Sequence changes in a minibinder against a CS domain-containing protein

The target was a CS domain-containing protein, shown here in whole or in part: MAGNGGETEVYTWTQTLQQVTVVLKQAVAHKRDLKVTIRVNRLQVECGGRVLIDGELHRPIKPGDSLWYLEGSRLVIELEKANNMEWWSRVIVGDPEIDPTKCEPETSHLSDLDGETRQLVEKMMLQQRARLQAERSSSQQGGSCLKR

The starting binder had 94 residues: DELERALRIFRRLSPDQQRRAIRLFGQSAGKIAGVPEVETAFRRVAESPNPAERFIRLARELISRLAARSGRARELARRLAERLEDMVENMLNE

Predicted starting complex, target first:
């Protein structure tokens, strides 16, 4: 099964070893209607004052490394797993479960960028690293190297 | 345009929120682009002194250079700016 996940009446979900991605089935008219609360062991999603998801997570996550956003009219929630060596059978305690023994790692990290664009991005990142290193060296200036 | 709105919101974040935003943006951008070095670069910015201004400079450079191209690179720039804006809006409203 693509995505190593499942669904409920409210959401669909997929996962990697590192992350669970939850996508709300209901379209969201306005972002301001949403209240998304991500905690170590709990996920709550309200829309227009109605609670769509509120429950205990299957396993702990890292809230500081988790995020949510809208993709078009769809709410996407990315939960960073605290334990990146196990597959989840569900997202919320009590929801329908999948068989985690059938989960397989995916190689979805391959870039869709053309080679020239990828090289540009990599070059910019190298420039940034070099910039930071030069600033550290400048601030750490001390005794003369010429005495060596 | 979307980038500049996102950066205005980013400036309103607390220092802790700013470091978190930089880290999470780098993670998301690295995944979307399929270039792991992006995540590493932004993580280093988040850990550096004065991370806010370094982030703004790097994000502008990355997104504007991609936006100046066509095809997938321009699409990537649009996705990155949108993601940053959503992310910082969410943090500001926490």
């Amino acid at each position: 099964m693509a995505g190593n996940g499942g669904e409920t009446e409210v959401y669909t979900w997929t996962q990697t070893l590192q992350q669970v991605t939850v996508v709300l089935k209901q379209a969201v008219a306005h972002k301001r209607d949403l209240k998304v609360t991500i905690r170590v062991n709990r996920l709550q999603v309200e829309c227009g004052g109605r609670v769509l998801i509120d429950g205990e997570l299957h396993r702990p996550i890292k809230p500081g490394d988790s995020l949510w956003y809208l993709e078009g009219s769809r709410l996407v929630i990315e939960l960073e797993k605290a334990n990146n060596m196990e597959w989840w059978s569900r997202v919320i305690v009590g929801d329908p479960e999948i068989d985690p023994t059938k989960c397989e790692p995916e190689t979805s990290h391959l870039s869709d960028l053309d080679g020239e664009t990828r090289q540009l991005v990599e070059k910019m990142m190298l420039q940034q690293r070099a910039r930071l290193q030069a600033e550290r060296s400048s601030s750490q200036q001390g005794g003369s190297c010429l005495k060596r | 345009d979307e980038l500049e709105r996102a950066l205005r919101i980013f400036r309103r974040l607390s220092p802790d929120q700013q470091r978190r935003a930089i880290r999470l943006f780098g993670q998301s951008a690295g995944k979307i682009a399929g270039v792991p070095e992006v995540e590493t670069a932004f993580r280093r910015v988040a850990e550096s002194p004065n991370p806010a201004e370094r982030f703004i400079r790097l994000a502008r450079e990355l997104i504007s250079r991609l936006a100046a191209r066509s095809g997938r690179a321009r699409e990537l720039a649009r996705r990155l700016a949108e993601r940053l804006e959503d992310m910082v809006e969410n943090m500001l409203n926490e």

The site on the target had two main parts. A helical stretch presented nonpolar Leu120, Val121, Met124, Met125 and Leu132 among charged residues, with Leu113 in the preceding loop. Strands and another loop presented Gln19, Asp65, Leu67, Trp68, Tyr69, Glu71 and Glu80. Binding was never measured, and all structures and effects described here are computed predictions.

Each mutant was compared with the parent sequence, meaning the best design up to that point. Changed residues always belong to the binder, and the residues they touch belong to the target.

The first mutant changed valine 35 to tryptophan, in a loop where the valine rested against target Arg118 and Val121. It was classified as strongly affinity-reducing in the prediction. The tryptophan kept both partners and added Leu113 and Thr117, but binder Glu37 lost Met125 and binder Ala73 lost Thr117. The bulky ring probably pushed neighboring parts of the binder away.

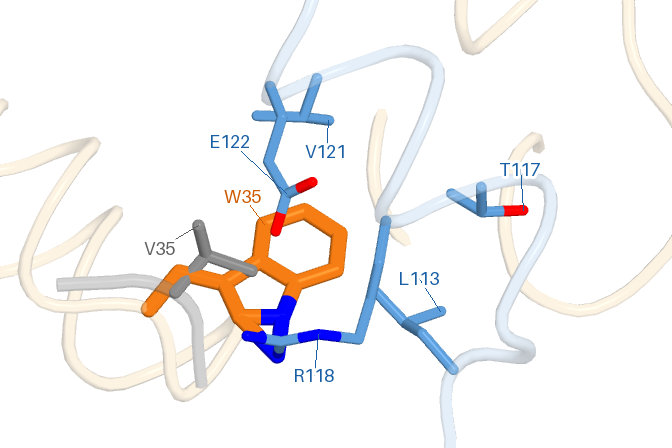
Valine 35 to tryptophan near Leu113, Thr117, Arg118 and Val121, with the old side chain gray, the new one orange and target residues blue. The close-ups each come from a single predicted structure, whose polar contacts are dashed; a bond that most other predictions lack is treated as absent in the text.

In helix 5, Glu89 formed a salt bridge with target Lys31. With glutamate 89 to glutamine introduced, predicted affinity fell sharply, and the binder could not be placed reliably. Glutamine has nearly the same shape but no charge, which suggests that the charge mattered.

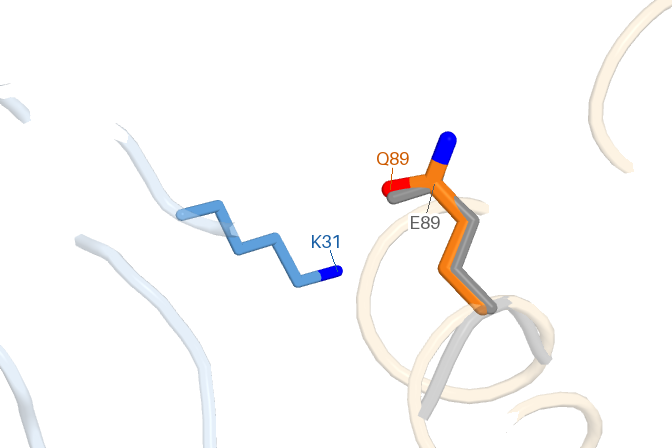
Glutamate 89 to glutamine, overlaid on the parent's pose, with target Lys31.

The binder's own Lys31, in helix 2, hydrogen-bonded to target Gln19. Given lysine 31 to threonine, the binder was expected to bind far worse. No dependable complex emerged. Threonine may have been too short to reach Gln19, and its branched side chain is also less suited to a helix.

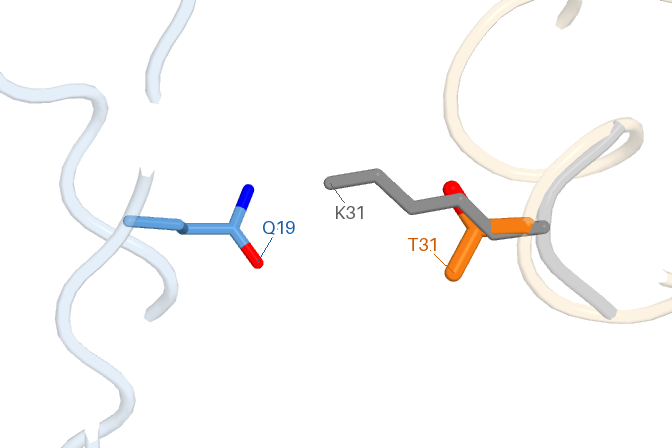
Binder lysine 31 to threonine, overlaid on the parent's pose, with target Gln19.

One mutant combined arginine 72 to valine with glutamate 89 to tyrosine, both in helix 5. Arg72 had lain against target Asp112 in a salt bridge, and Glu89 had paired with target Lys31. The predicted classification was strongly affinity-reducing, with the binding mode left uncertain. Losing the charge at 89 could have been enough, judging by the glutamine mutant, so the valine's effect remained unknown.

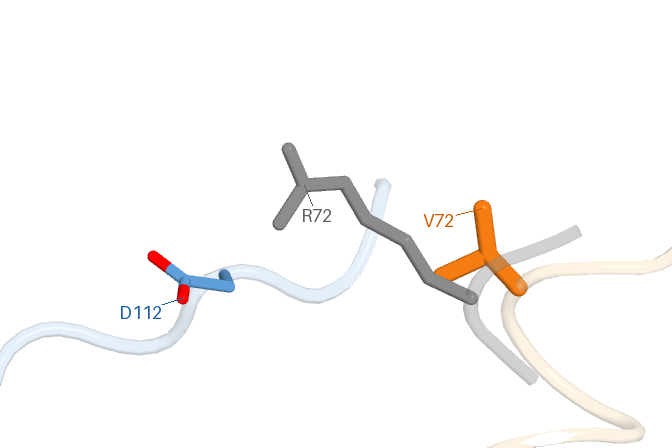
Arginine 72 to valine, overlaid on the parent's pose, with target Asp112.

In helix 2, Arg20 touched target Gly64 and hydrogen-bonded to its backbone, while Leu24 sat against Asp65 and Leu67. With arginine 20 to phenylalanine and leucine 24 to phenylalanine introduced, modelled affinity dropped steeply and the placement became unreliable. Phenylalanine cannot supply that hydrogen bond, and the rings may have crowded the target loop, but neither change was tested alone.

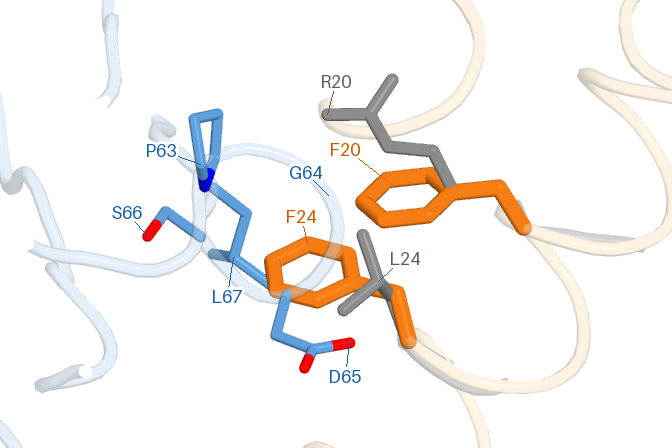
Arginine 20 and leucine 24 to phenylalanine, overlaid on the parent's pose, near target Gly64, Asp65 and Leu67.

Leu66, in helix 4, only grazed target Thr117 and Val121. A binder given leucine 66 to lysine was predicted to bind much worse, and it had no well-defined position on the target. Such light contacts hardly explain the loss. The lysine may have put a charge in nonpolar surroundings or disturbed the binder's own packing.

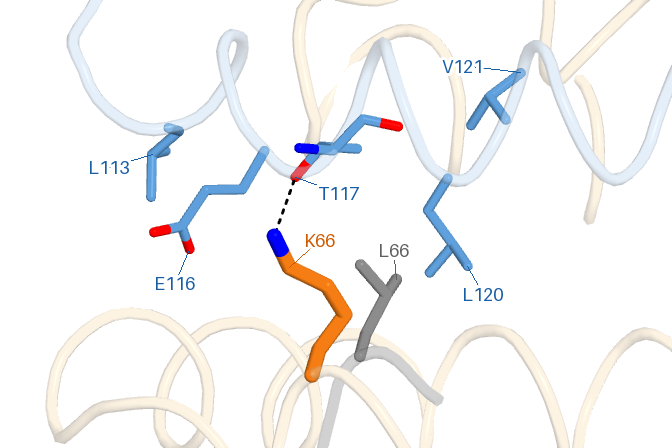
Leucine 66 to lysine, with target Leu113, Thr117, Leu120 and Val121.

Another mutant changed alanine 33 to leucine, at the end of helix 2, where the backbone hydrogen-bonded to target Ser111. The prediction classed it as affinity-enhancing, and it became the parent sequence. Leucine kept that bond and reached Leu113, plausibly covering nonpolar surface that alanine had left open. Elsewhere, binder Arg57 gained a salt bridge with Glu135, while binder Arg69 and Ala73 lost packing against Glu116 and Thr117, respectively.

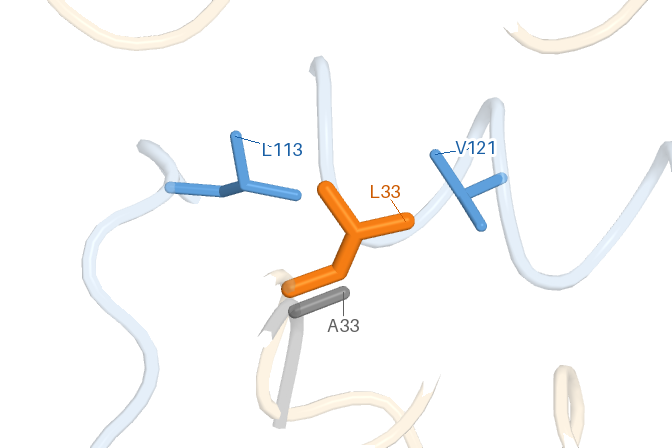
Alanine 33 to leucine, with target Leu113 and Val121.

Leu24 lay against target Asp65 and Leu67, and Leu62, in helix 4, against Val121 and Met124. With leucine 24 to aspartate and leucine 62 to glutamate introduced, computed affinity fell a long way, and no trustworthy arrangement was found. Either change could have been responsible, since one would put an acid beside Asp65 and the other a charge against a nonpolar patch.

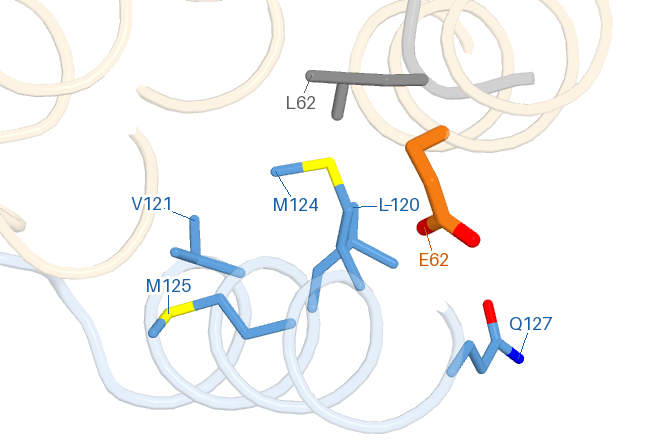
Leucine 62 to glutamate, with target Leu120, Val121, Met124 and Met125.

Ala41, in helix 3, touched target Met125, while Arg54, in helix 4, touched Leu132 and formed a salt bridge with Glu135. Given alanine 41 to threonine and arginine 54 to asparagine, the binder was expected to bind better, and both changes were carried forward. Threonine kept Met125, added Gln128 and Arg129, and hydrogen-bonded to Arg129. Asparagine kept Leu132 and hydrogen-bonded to Glu135, although binder Arg57 lost its bridge to that residue. Threonine's methyl and hydroxyl seem suited to this mixed surface, but the gain could only be credited to the pair.

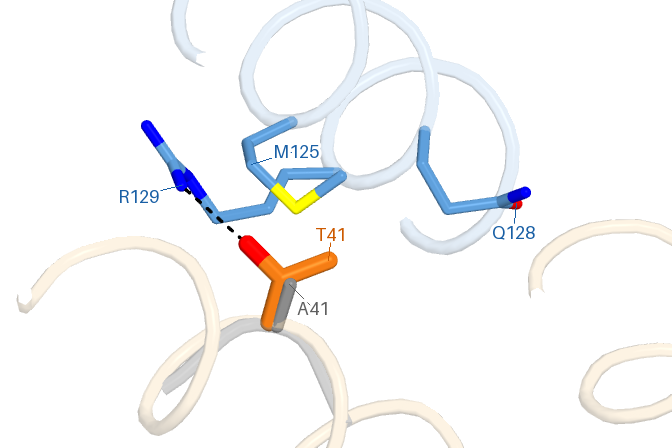
Alanine 41 to threonine, with target Met125, Gln128 and Arg129.

The next mutant changed glutamine 27 to arginine in helix 2, where the glutamine merely brushed target Gln19, Asp65, Leu67, Glu78 and Glu80. Its predicted class was affinity-enhancing, and it became the parent sequence. Arginine formed a salt bridge with Glu80 and a hydrogen bond to the Asp65 backbone. A long, positive side chain apparently suited this acidic patch, even though binder Lys31 lost a salt bridge with Glu78.

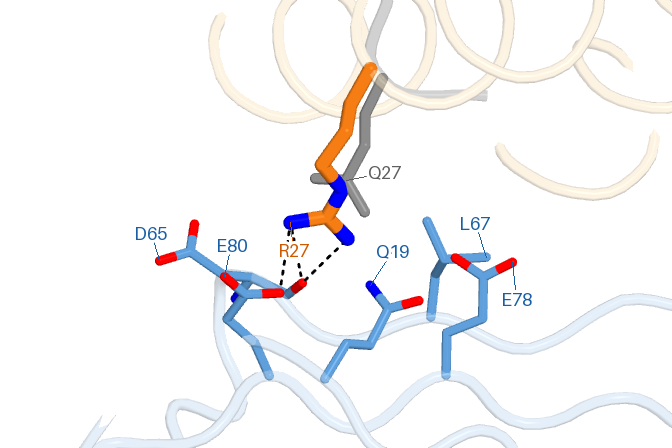
Glutamine 27 to arginine, with target Gln19, Asp65, Leu67, Glu78 and Glu80.

Glu37, in helix 3, touched target Met125 and lay near the like charge of Glu122, while Leu58, in helix 4, touched Gln128. With glutamate 37 to leucine and leucine 58 to phenylalanine introduced, predicted affinity held roughly steady, so the parent stayed. Leu37 contacted Glu122, Met125, Leu126 and Arg129, and Phe58 added Met125. Binder Leu62 lost Val121, however, which may have offset the new packing.

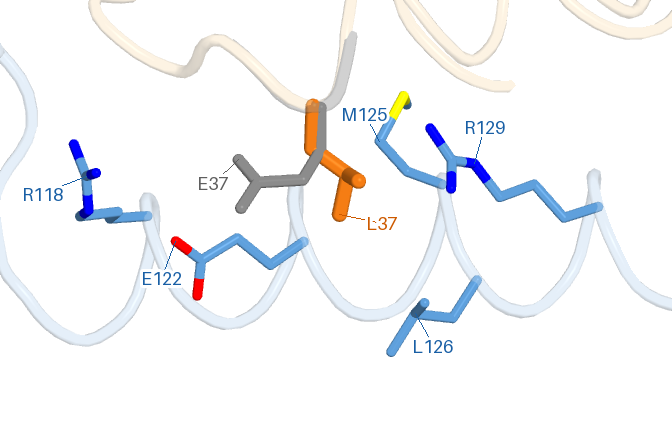
Glutamate 37 to leucine, with target Glu122, Met125, Leu126 and Arg129.

Glutamate 37 to alanine was paired with glutamate 61 to serine, at a helix 4 position that by then rested on target Met124. This binder was expected to bind much as the parent did, and it was not kept. Alanine still touched Met125, serine scarcely reached Met124, and binder Val35 lost Arg118. Neither mutant lacking Glu37 had gained, so its repulsion with Glu122 was perhaps minor, unless the accompanying changes masked a benefit.

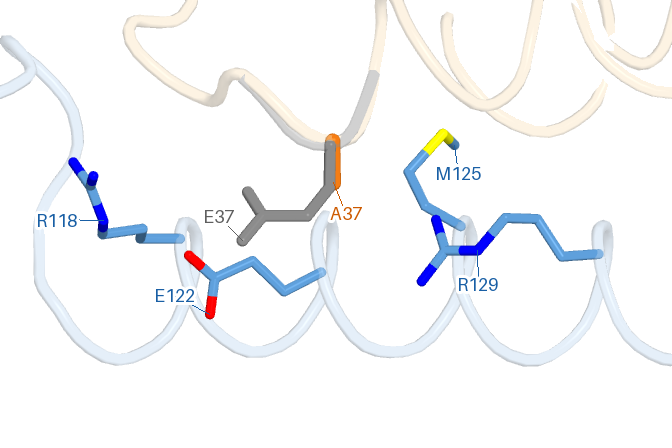
Glutamate 37 to alanine, with target Arg118, Glu122, Met125 and Arg129.

A further mutant changed arginine 83 to glutamine in helix 5, where the arginine lay on target Tyr69 and formed a salt bridge with Glu71. It was predicted to be strongly affinity-reducing. Glutamine lost the bridge and made only faint contact with Tyr69, suggesting that this spot needed arginine's reach, its charge, or both.

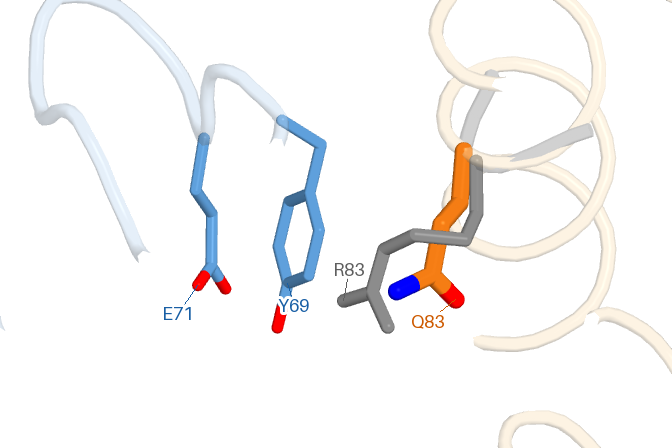
Arginine 83 to glutamine, with target Tyr69 and Glu71.

Asn54 touched target Leu132 and hydrogen-bonded to Glu135. With asparagine 54 to aspartate introduced, modelled affinity stayed about level, and asparagine was retained. Aspartate kept Leu132 but set a negative charge near Glu135, and hydrogen bonds from binder Gly34 and Asn50 also disappeared. The contacts did not explain this tolerance, though water may screen charges at the edge of a site.

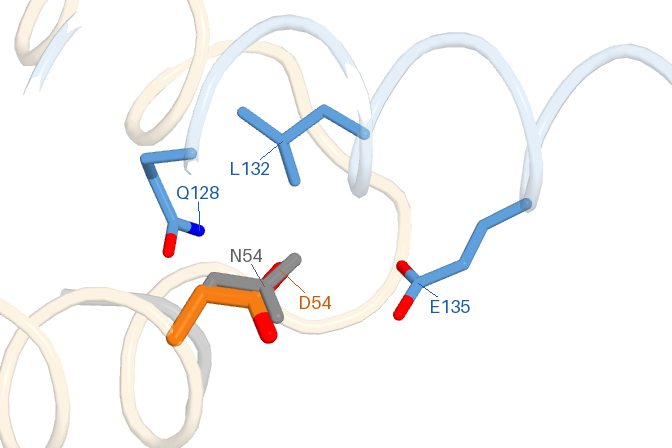
Asparagine 54 to aspartate, with target Gln128, Leu132 and Glu135.

Arg44, in helix 3, lay against the like-charged target Arg129, and Leu76, in helix 5, touched Leu113. Given arginine 44 to glutamate and leucine 76 to alanine, the binder was predicted to bind about equally well, and the parent was unchanged. Glutamate formed a salt bridge with Arg129, while alanine all but lost Leu113. A gain and a loss may have cancelled, or both may have been small.

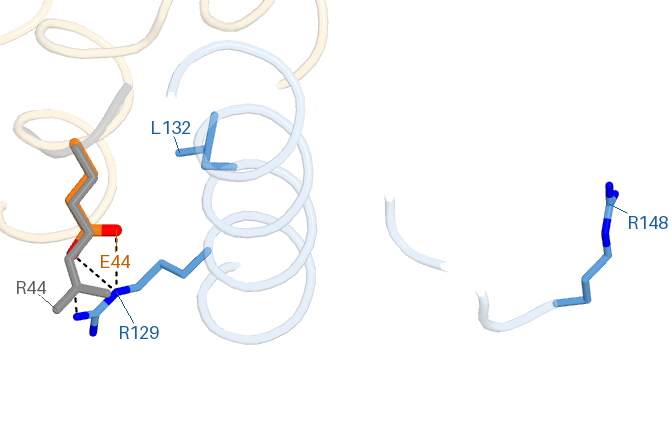
Arginine 44 to glutamate, with target Arg129, Leu132 and Arg148.

Arginine 65 to glutamine was combined with methionine 87 to isoleucine. Arg65, in helix 4, had lain across target Leu120 and Met124, whereas Met87, in helix 5, had no consistent partner. The mutant was classified as roughly affinity-neutral in the prediction and was set aside. Glutamine kept only Met124, isoleucine found no lasting contact, and binder Asp86 lost a backbone hydrogen bond to target Lys31. Those lost contacts seemed to contribute little.

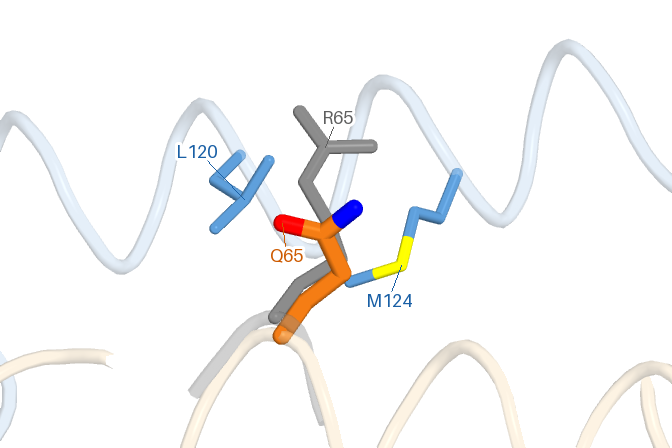
Arginine 65 to glutamine, with target Leu120 and Met124.

The best design carried glutamine 27 to arginine, alanine 33 to leucine, alanine 41 to threonine and arginine 54 to asparagine. It was predicted to bind far better than the starting binder, with a confidently modelled interface.

Its sequence was: DELERALRIFRRLSPDQQRRAIRLFGRSAGKILGVPEVETTFRRVAESPNPAENFIRLARELISRLAARSGRARELARRLAERLEDMVENMLNE

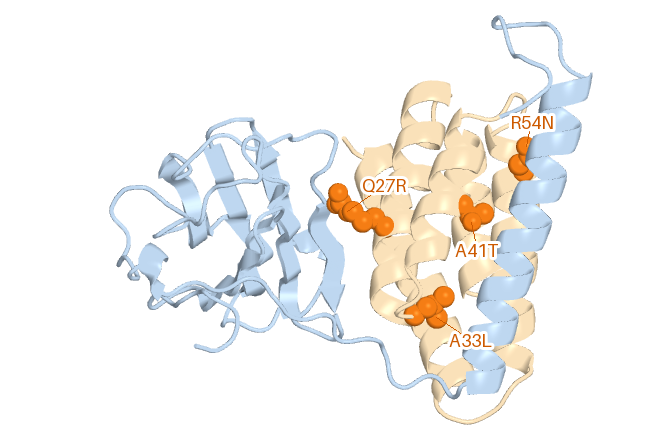
The whole final complex, with the target pale blue, the binder pale orange and side chains that differ from the start as orange spheres.

Along the target's strands, the predictions favored long, charged binder side chains: Arg27 for Glu80, Arg83 for Tyr69 and Glu71, Lys31 for Gln19, and Glu89 for the target's Lys31. Around the target's helical stretch, they favored moderately sized nonpolar residues, with Leu33 on Leu113, Val35 on Val121 and leucine at 66. Leu24 and Leu62 also appeared worth keeping, although they were changed only in double mutants. Polar Thr41 and Asn54 were favored together, facing Arg129 and Glu135.

The predictions argued against removing the charges at binder positions 31, 83 and 89, putting a large ring at 35, or placing charges at nonpolar positions such as 66. Positions 37, 44, 54, 58, 61, 65, 76 and 87 tolerated the changes tried, mostly in pairs, and extra contacts or a repaired charge clash did not guarantee better predicted binding.